Stepwise edits to an antibody against an HNH nuclease domain

The target is an HNH nuclease domain-containing protein: MKYTRRDEILSRIEPRCLVEYRGFILDGKPSPCHIWTGSDSGTGRGGGYGRMSLNGHTVAVHLVVFTHYYGYIPGNKQVDHLCNQRACCNPAHLELVSHKENQKRRDKRRN

The starting antibody Fv, numbered sequentially along each chain, is: VH: QVQLLQSGAELVRPGSSVKISCKASGYTLTKDLDHWVKQRPGQGLEWIGQIFPEYGIIHYNGNFRDKATLTADKSSSTAYMHLSSLTSEDSAVYFCARSTISNYDFQYWGQGTLVTVSA VL: DIQMTQSPASLSVSVGETVTITCRASENKFNQYIWYQQKQGKSPQLLVYAGDFLEDGVPSRFSGSGSGTQYSLKINSLQSEDFGSYYCQHGSFFRSTFGAGTKLEIK

Predicted structure:
């Protein structure tokens, strides 16, 4: 059977996402956010990220999707949202950034 | 502009295999997926699977999981599809196509490769 | 898996008429209202994406729309070069599904 464990995990994410065009343009073309509608990490500075249960652990949805397409996350890097939508799990809207750069971007987003 | 150029037509016998190539040229997006699509004569389009060459991530339509094997060679910008244990049901035009991982529309298509399985 | 129900299967119309082709997805998820045109003997070509955006070079007589599970493609003032087959598509993280197609014949 060629259904992988990763296909099964993605099949749990897919039904909980809405595809929404929120004005983000990638390479000259509208690129939709994949907005997670399940549980999230709450409100506040570090909140709004999608959460799901995987193997008995709570994990960030966008990181599950990111690692499916890109593999590992180096220890000196974090995953940031190009679209500025914390609930988005579209892998094309996610990039690796340094911890310093991620802090700078978060500060700008707050004002 | 991306252009997708596929290998030429194949005439093969039942029980054999065939490998179709799809070479990309022009500007390419770093987050592109290569797709394969089957079309039997007078029939509709049937998605076979996709490959993300950058990381080797592959997904198949379940109907093709025991029929098709997708690979890619990043250094030559070429995607491949291997079809095994050919029968007359596999006679079709096979297209490669390309999308980004962000959008699921296939913006670029190859010209198609005709495979004829004849006893 | 998502089932895509496309209608009509075929349609015979005259130049200058307006036609509408529809698709219904079996589930309300990841619907992006994507449409392709395939002229006889050619590869499919993207017409509509992202709900109602036209691909570059597609004439403005084509328009796409959608809500929930319903996809709609409208062709105003049909031209002789518009004959061929039309397909809707659903795509997600790891799979794609096409509608069965609509064969548009010019009367």
């Amino acid at each position: 059977m060629k259904y992988t464990r990763r296909d099964e995990i993605l099949s749990r994410i897919e039904p909980r996402c809405l595809v929404e065009y929120r004005g983000f343009i990638l390479d000259g073309k509208p690129s939709p956010c994949h907005i997670w509608t399940g549980s999230d990490s709450g409100t506040g500075r570090g909140g709004g990220y999608g959460r799901m249960s995987l193997n008995g652990h709570t994990v960030a949805v966008h990181l599950v999707v990111f690692t499916h397409y890109y593999g590992y996350i180096p220890g000196n890097k974090q995953v940031d949202h190009l679209c500025n939508q914390r609930a988005c799990c579209n892998p094309a809207h996610l990039e690796l950034v340094s911890h310093k750069e991620n802090q700078k971007r978060r500060d700008k987003r707050r004002n | 502009q991306v252009q997708l150029l596929q290998s030429g037509a194949e005439l093969v016998r039942p029980g054999s295999s065939v490998k179709i190539s799809c070479k990309a040229s022009g500007y390419t997006l770093t987050k592109d997926l290569d797709h394969w699509v089957k079309q039997r004569p007078g029939q509709g389009l049937e998605w076979i699977g996709q490959i993300f060459p950058e990381y080797g991530i592959i997904h198949y339509n379940g109907n093709f999981r025991d029929k098709a094997t997708l690979t890619a060679d990043k250094s030559s910008s070429t995607a491949y599809m291997h079809l095994s244990s050919l029968t007359s049901e596999d006679s079709a035009v096979y297209f490669c196509a390309r999308s980004t991982i962000s959008n699921y529309d296939f913006q670029y298509w190859g010209q198609g490769t005709l495979v004829t399985v004849s006893a | 898996d998502i089932q895509m129900t496309q209608s009509p299967a075929s349609l015979s119309v005259s130049v200058g008429e307006t036609v509408t082709i529809t698709c219904r997805a079996s589930e309300n998820k990841f619907n992006q209202y994507i449409w392709y045109q395939q002229k006889q003997g050619k590869s499919p070509q993207l017409l509509v994406y992202a709900g109602d955006f036209l691909e570059d070079g597609v004439p403005s007589r084509f328009s796409g729309s959608g809500s929930g599970t319903q996809y709609s493609l409208k062709i105003n003032s049909l031209q002789s070069e518009d004959f061929g087959s039309y397909y809707c598509q659903h795509g997600s993280f790891f799979r794609s599904t096409f509608g069965a197609g609509t064969k548009l014949e010019i009367k």

All structures and binding effects here are model predictions, so experiments might show something different.

Step 1. The first edits are light-chain F93E + F94Y, in CDR-L3. F93 packs against target E14 and H34 and hydrogen-bonds through its backbone to Y69, while F94 rests on target L10 and S11. The variant scores far below the parent sequence, here the starting design. No reliable bound arrangement emerges. A carboxylate beside target E14 is a plausible cause, though the paired edits cannot be separated.

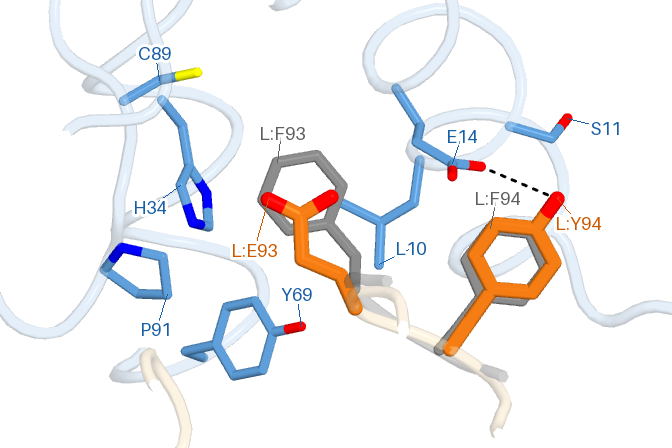
Light-chain F93E + F94Y near target L10, S11, E14 and H34, with old side chains gray, new ones orange and target residues blue. These views use one predicted model apiece and draw its polar contacts as dashes; the description keeps to bonds found in a majority of the models.

Step 2. Light-chain F93I + F94Q replaces the same rings, which cover target L10, S11, E14 and H34, with uncharged side chains. Computed binding drops sharply, and again the antibody cannot be placed with confidence. Charge alone therefore seems unlikely to explain both results. Each variant removes the flat aromatic face of F93, which may be the shared problem.

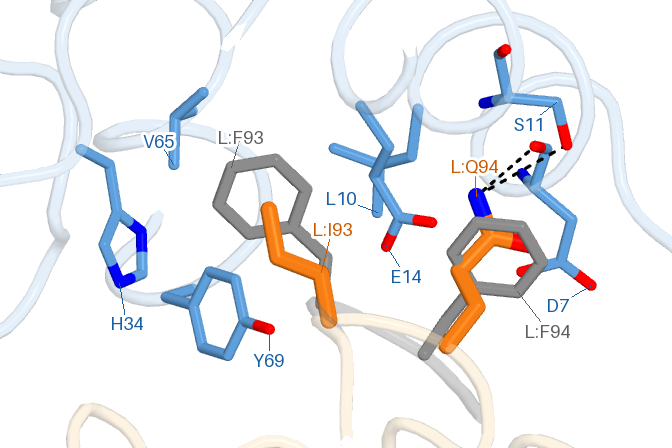
Light-chain F93I + F94Q beside target L10, S11, E14, H34 and Y69.

Step 3. Heavy-chain I101L alters a CDR-H3 residue that touches target Y69, Y70, P91 and A92. Computed binding goes up, and the edit joins the parent sequence. L101 packs against just Y69 and P91, while heavy-chain H59 gains contact with Y69. Leucine is similarly hydrophobic but branches farther from the backbone, so a better fit probably matters more than the extent of contact.

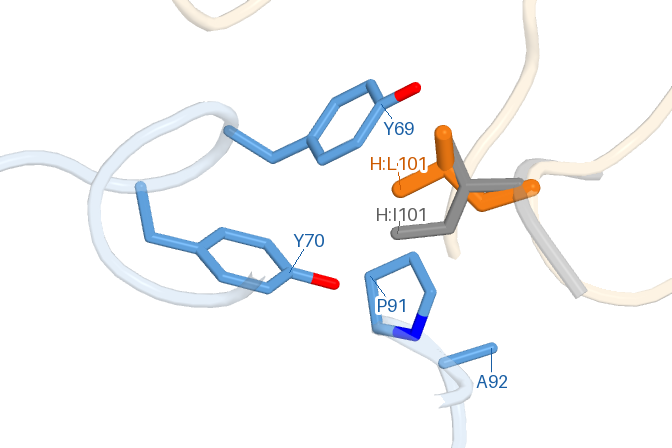
Heavy-chain I101L among target Y69, Y70, P91 and A92.

Step 4. Light-chain F94H changes a ring that now lies across target Y3, D7, L10 and S11. The variant scores below the parent sequence and is set aside. H94 reaches only D7 and L10, and the neighboring light-chain R95 loses its salt bridge to target E14. The smaller, more polar ring probably covers this helical surface less well.

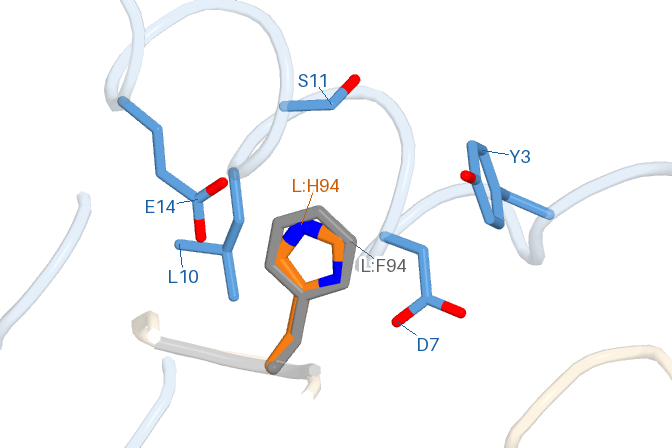
Light-chain F94H with target Y3, D7, L10 and S11.

Step 5. Light-chain Y49F removes the hydroxyl from a framework residue that only grazes target K29 and P30. Computed binding goes down, so the tyrosine stays. F49 packs against K29, heavy-chain L101 picks up target A92, and light-chain F93 loses target P91. These shifts do not clearly explain the decline.

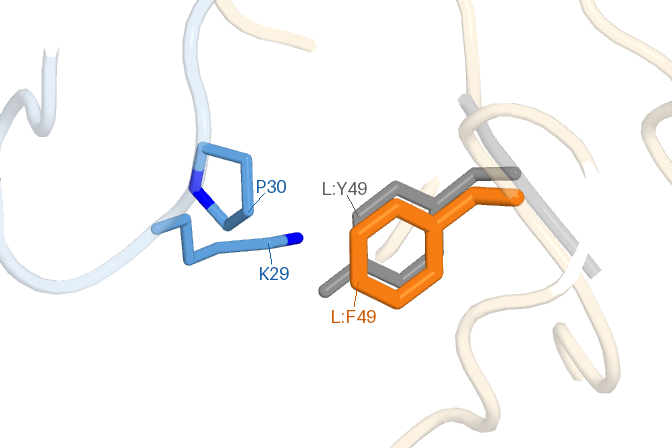
Light-chain Y49F next to target K29 and P30.

Step 6. Next comes heavy-chain L101S + light-chain S92K. L101 sits against target Y69 and P91, and S92, in CDR-L3, touches and hydrogen-bonds to target E14. The pair scores far below the parent sequence and is discarded. With no trustworthy complex to inspect, the reasons are tentative: serine gives up hydrophobic bulk, and lysine may be too long for its site despite a charge that complements E14.

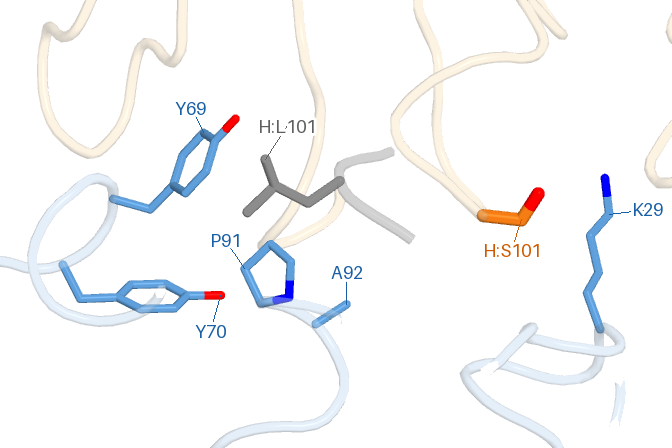
Heavy-chain L101S, overlaid on the parent structure, with target Y69, Y70, P91 and A92.

Step 7. In heavy-chain S102K + light-chain F30D, the CDR-H3 serine starts with a hydrogen bond to target S31, and the CDR-L1 phenylalanine covers target E14, C17, V19 and H34. Computed binding falls steeply, and neither edit is kept. K102 reaches target L26 and A92 and forms a salt bridge with D27, but D30 gives up the ring's packing and sits near the like-charged target E20. That loss and repulsion probably outweigh anything the lysine offers.

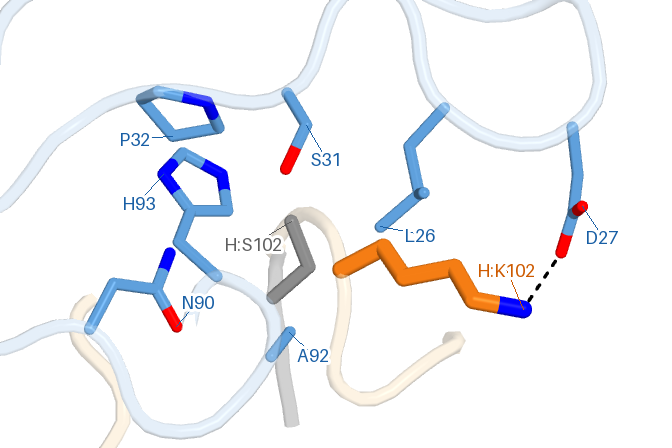
Heavy-chain S102K near target L26, D27, S31 and A92.

Step 8. Heavy-chain H59N + light-chain E55D shortens a residue in each chain's second CDR. H59 hydrogen-bonds to target H68 and packs against Y69, while E55 forms a salt bridge with target K29. The result scores below the parent sequence, which stands. N59 bonds to target D7 instead, D55 makes no lasting contact, and light-chain R95 loses its bridge to target E14. Aspartate may keep the right charge yet lack the reach, although H59N could also contribute.

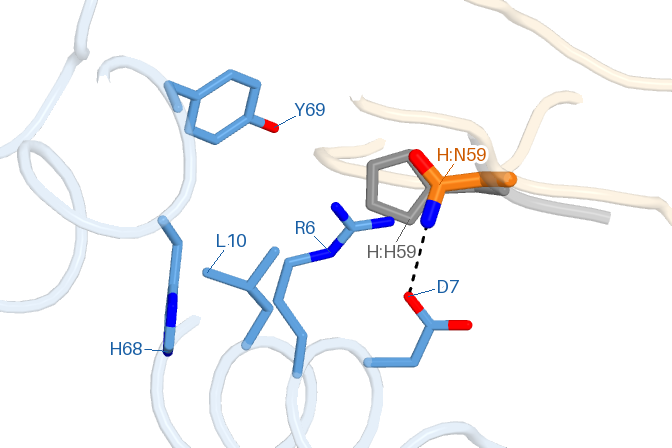
Heavy-chain H59N with target D7, H68 and Y69.

Step 9. Heavy-chain F52Y + light-chain F53W enlarges rings in CDR-H2 and CDR-L2. F52 lies against target Y69 and Y70, and F53 against target P30. Computed binding goes down, and the pair is dropped. Both new rings keep their partners, but heavy-chain H59 loses target Y69, and light-chain F93 loses target I13 and P91. The added bulk may nudge the antibody out of position, with either edit potentially responsible.

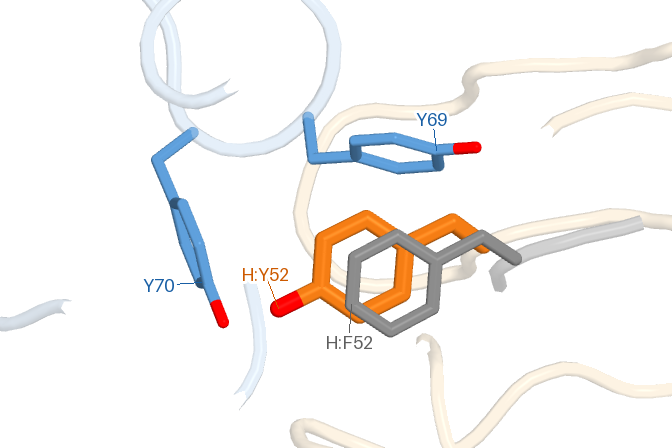
Heavy-chain F52Y against target Y69 and Y70.

Step 10. The edits are heavy-chain Y55L + light-chain Y49H. Y55, in CDR-H2, packs against target Y69 and Y70, while Y49 brushes target K29 and P30. This variant scores below the parent sequence and goes no further. L55 retains both tyrosine contacts and H49 packs against K29, but heavy-chain H59 lets go of target H68 and Y69. Both substitutions tried at light-chain 49 accompany a decline, suggesting that its tyrosine matters more than its faint contacts imply.

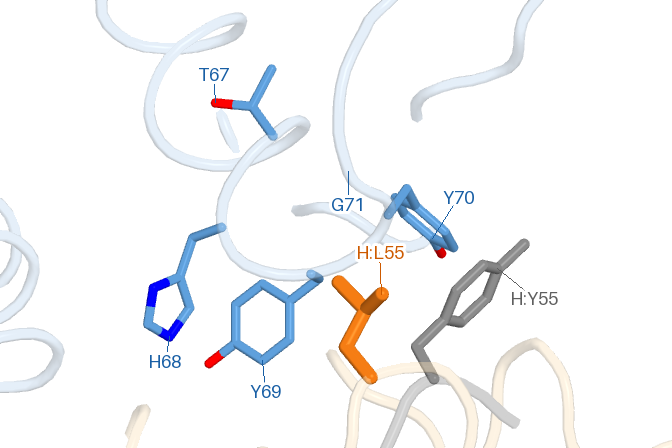
Heavy-chain Y55L beside target H68, Y69 and Y70.

Step 11. Heavy-chain I58L + light-chain S92R combines a CDR-H2 position that has no stable target contact with the serine bonded to target E14. Computed binding goes down, leaving the parent sequence unchanged. L58 just grazes target R6. R92 makes a salt bridge with E14, but light-chain Q32 loses target V19 and Y21. As with lysine, a long side chain at 92 may disturb its neighbors, though neither was tested alone.

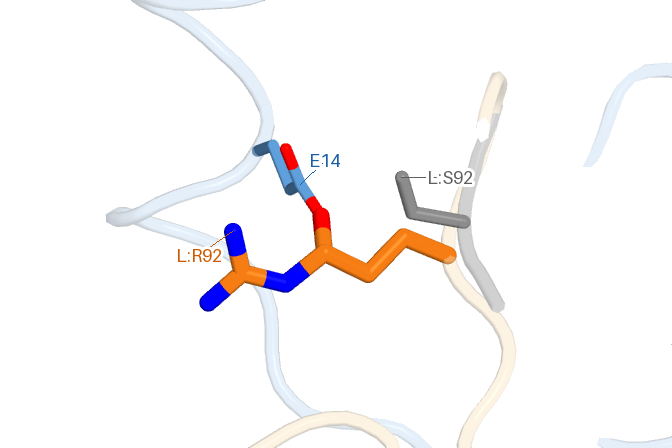
Light-chain S92R with target E14.

Step 12. Heavy-chain Y55R + S102A replaces the tyrosine lying on target Y69 and Y70 and the serine bonded to target S31. The variant scores above the parent sequence, and both edits carry forward. R55 keeps the packing and adds a hydrogen bond to the Y70 backbone, which leucine's side chain could not offer. A102 lightly touches target S31, H34, N90 and A92, and light-chain Y49 and A50 settle against target P30 and P32, respectively. The new bond or a closer fit to this loop could explain the gain.

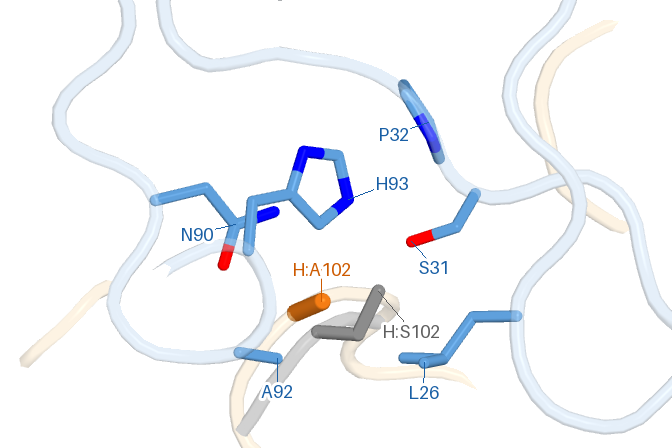
Heavy-chain S102A among target S31, P32, N90 and A92.

Step 13. Heavy-chain L29H + light-chain F94R changes a CDR-H1 leucine touching target D27 and the ring now spanning target D7, L10, S11 and E14. Computed binding goes down, so both are left behind. H29 adds a hydrogen bond to D27. R94 keeps S11 and forms a salt bridge with E14, but loses D7 and L10, while light-chain K29 loses its own bridge to E14. The arginine seems to swap one ion pair for another at the cost of packing.

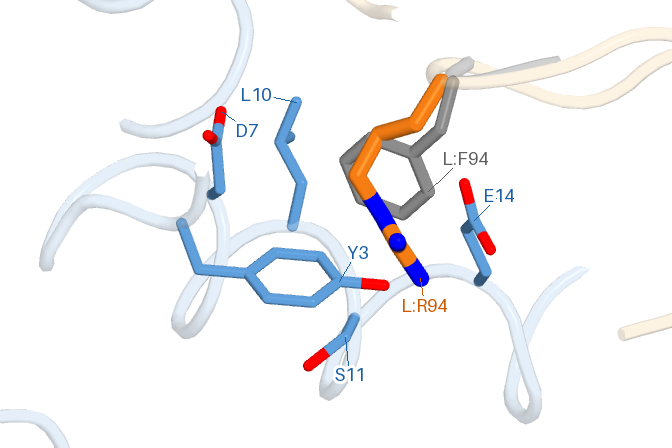
Light-chain F94R near target D7, L10, S11 and E14.

Step 14. Heavy-chain Q107E adds charge to a CDR-H3 residue that touches and hydrogen-bonds to target K29. It scores about level with the parent sequence and is not adopted. E107 keeps the packing and forms a salt bridge with K29. The ion pair may barely repay the cost of taking those charges out of water.

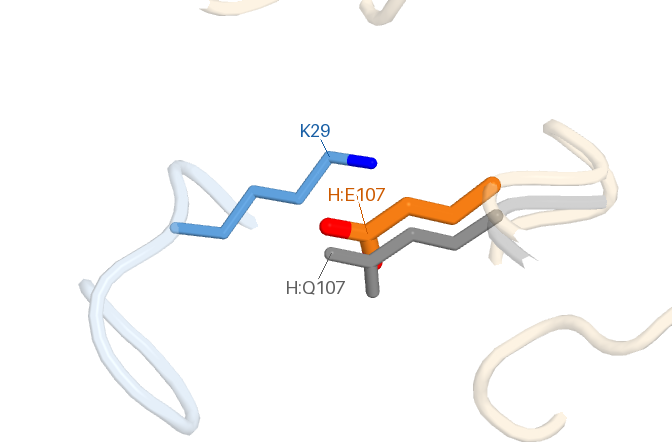
Heavy-chain Q107E facing target K29.

Step 15. Heavy-chain F52Y + Q107L edits the ring now packed against target Y69 and the glutamine bonded to target K29. Computed binding goes up, and the pair enters the parent sequence. Y52 keeps its packing and hydrogen-bonds to the Y69 backbone, heavy-chain R55 moves its bond to the target H68 backbone, and L107 only skims K29. The hydroxyl may help, but F52Y also appears in step 9 with a different partner edit and parent, so context or Q107L could account for the difference.

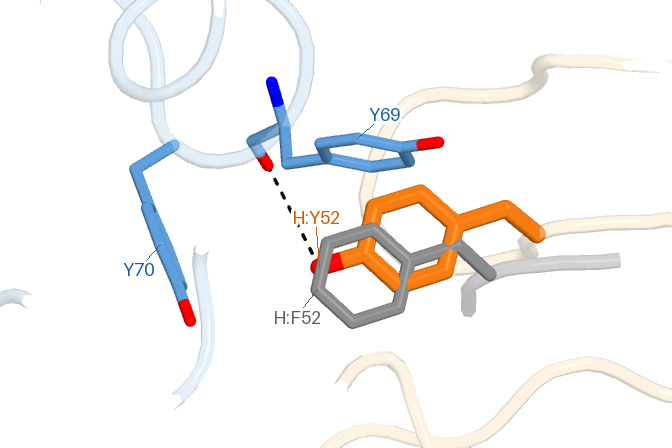
Heavy-chain F52Y alongside target Y69 and Y70.

The best design carries heavy-chain F52Y + Y55R + I101L + S102A + Q107L with the original light chain. Its predicted binding is far above that of the start, and its interface is modelled with moderate confidence.

Its sequence is: VH: QVQLLQSGAELVRPGSSVKISCKASGYTLTKDLDHWVKQRPGQGLEWIGQIYPERGIIHYNGNFRDKATLTADKSSSTAYMHLSSLTSEDSAVYFCARSTLANYDFLYWGQGTLVTVSA VL: DIQMTQSPASLSVSVGETVTITCRASENKFNQYIWYQQKQGKSPQLLVYAGDFLEDGVPSRFSGSGSGTQYSLKINSLQSEDFGSYYCQHGSFFRSTFGAGTKLEIK

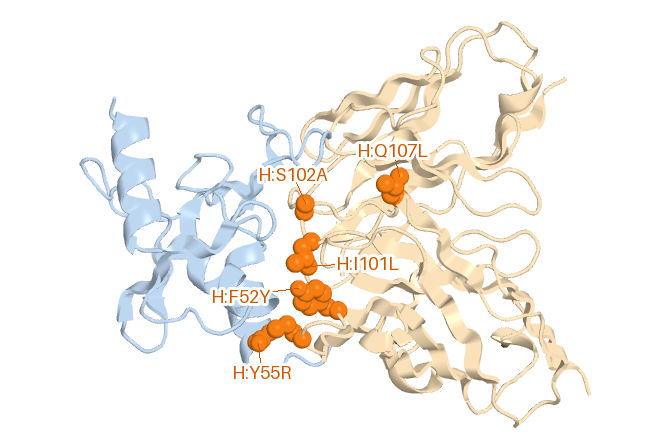
The whole final complex, with the target pale blue, the antibody pale orange and side chains that differ from the start as orange spheres.

Against this target, the predictions favor keeping phenylalanines at light-chain 30, 93 and 94, covering the surface formed by target L10, S11, I13, E14, C17, V19 and H34. Around target E14 they favor a small serine at light-chain 92, with light-chain K29 supplying the salt bridge. On the target loop bearing K29 and P30, they favor retaining light-chain Y49, F53 and E55.

At target H68, Y69 and Y70, the predictions favor leucine at heavy-chain 101 and side chains at heavy-chain 52 and 55 that can both pack and donate hydrogen bonds to the backbone. A small alanine suits heavy-chain 102, and heavy-chain 107 appears not to need a polar bond to target K29. Except for I101L, these gains come from paired edits, so individual credit remains uncertain.

The predictions argue against placing acidic side chains near target E14 or E20, and against trading well-packed rings for polar groups. Several variants gain a salt bridge with no rise in computed binding, so a new ion pair is a poor reason to give up existing packing.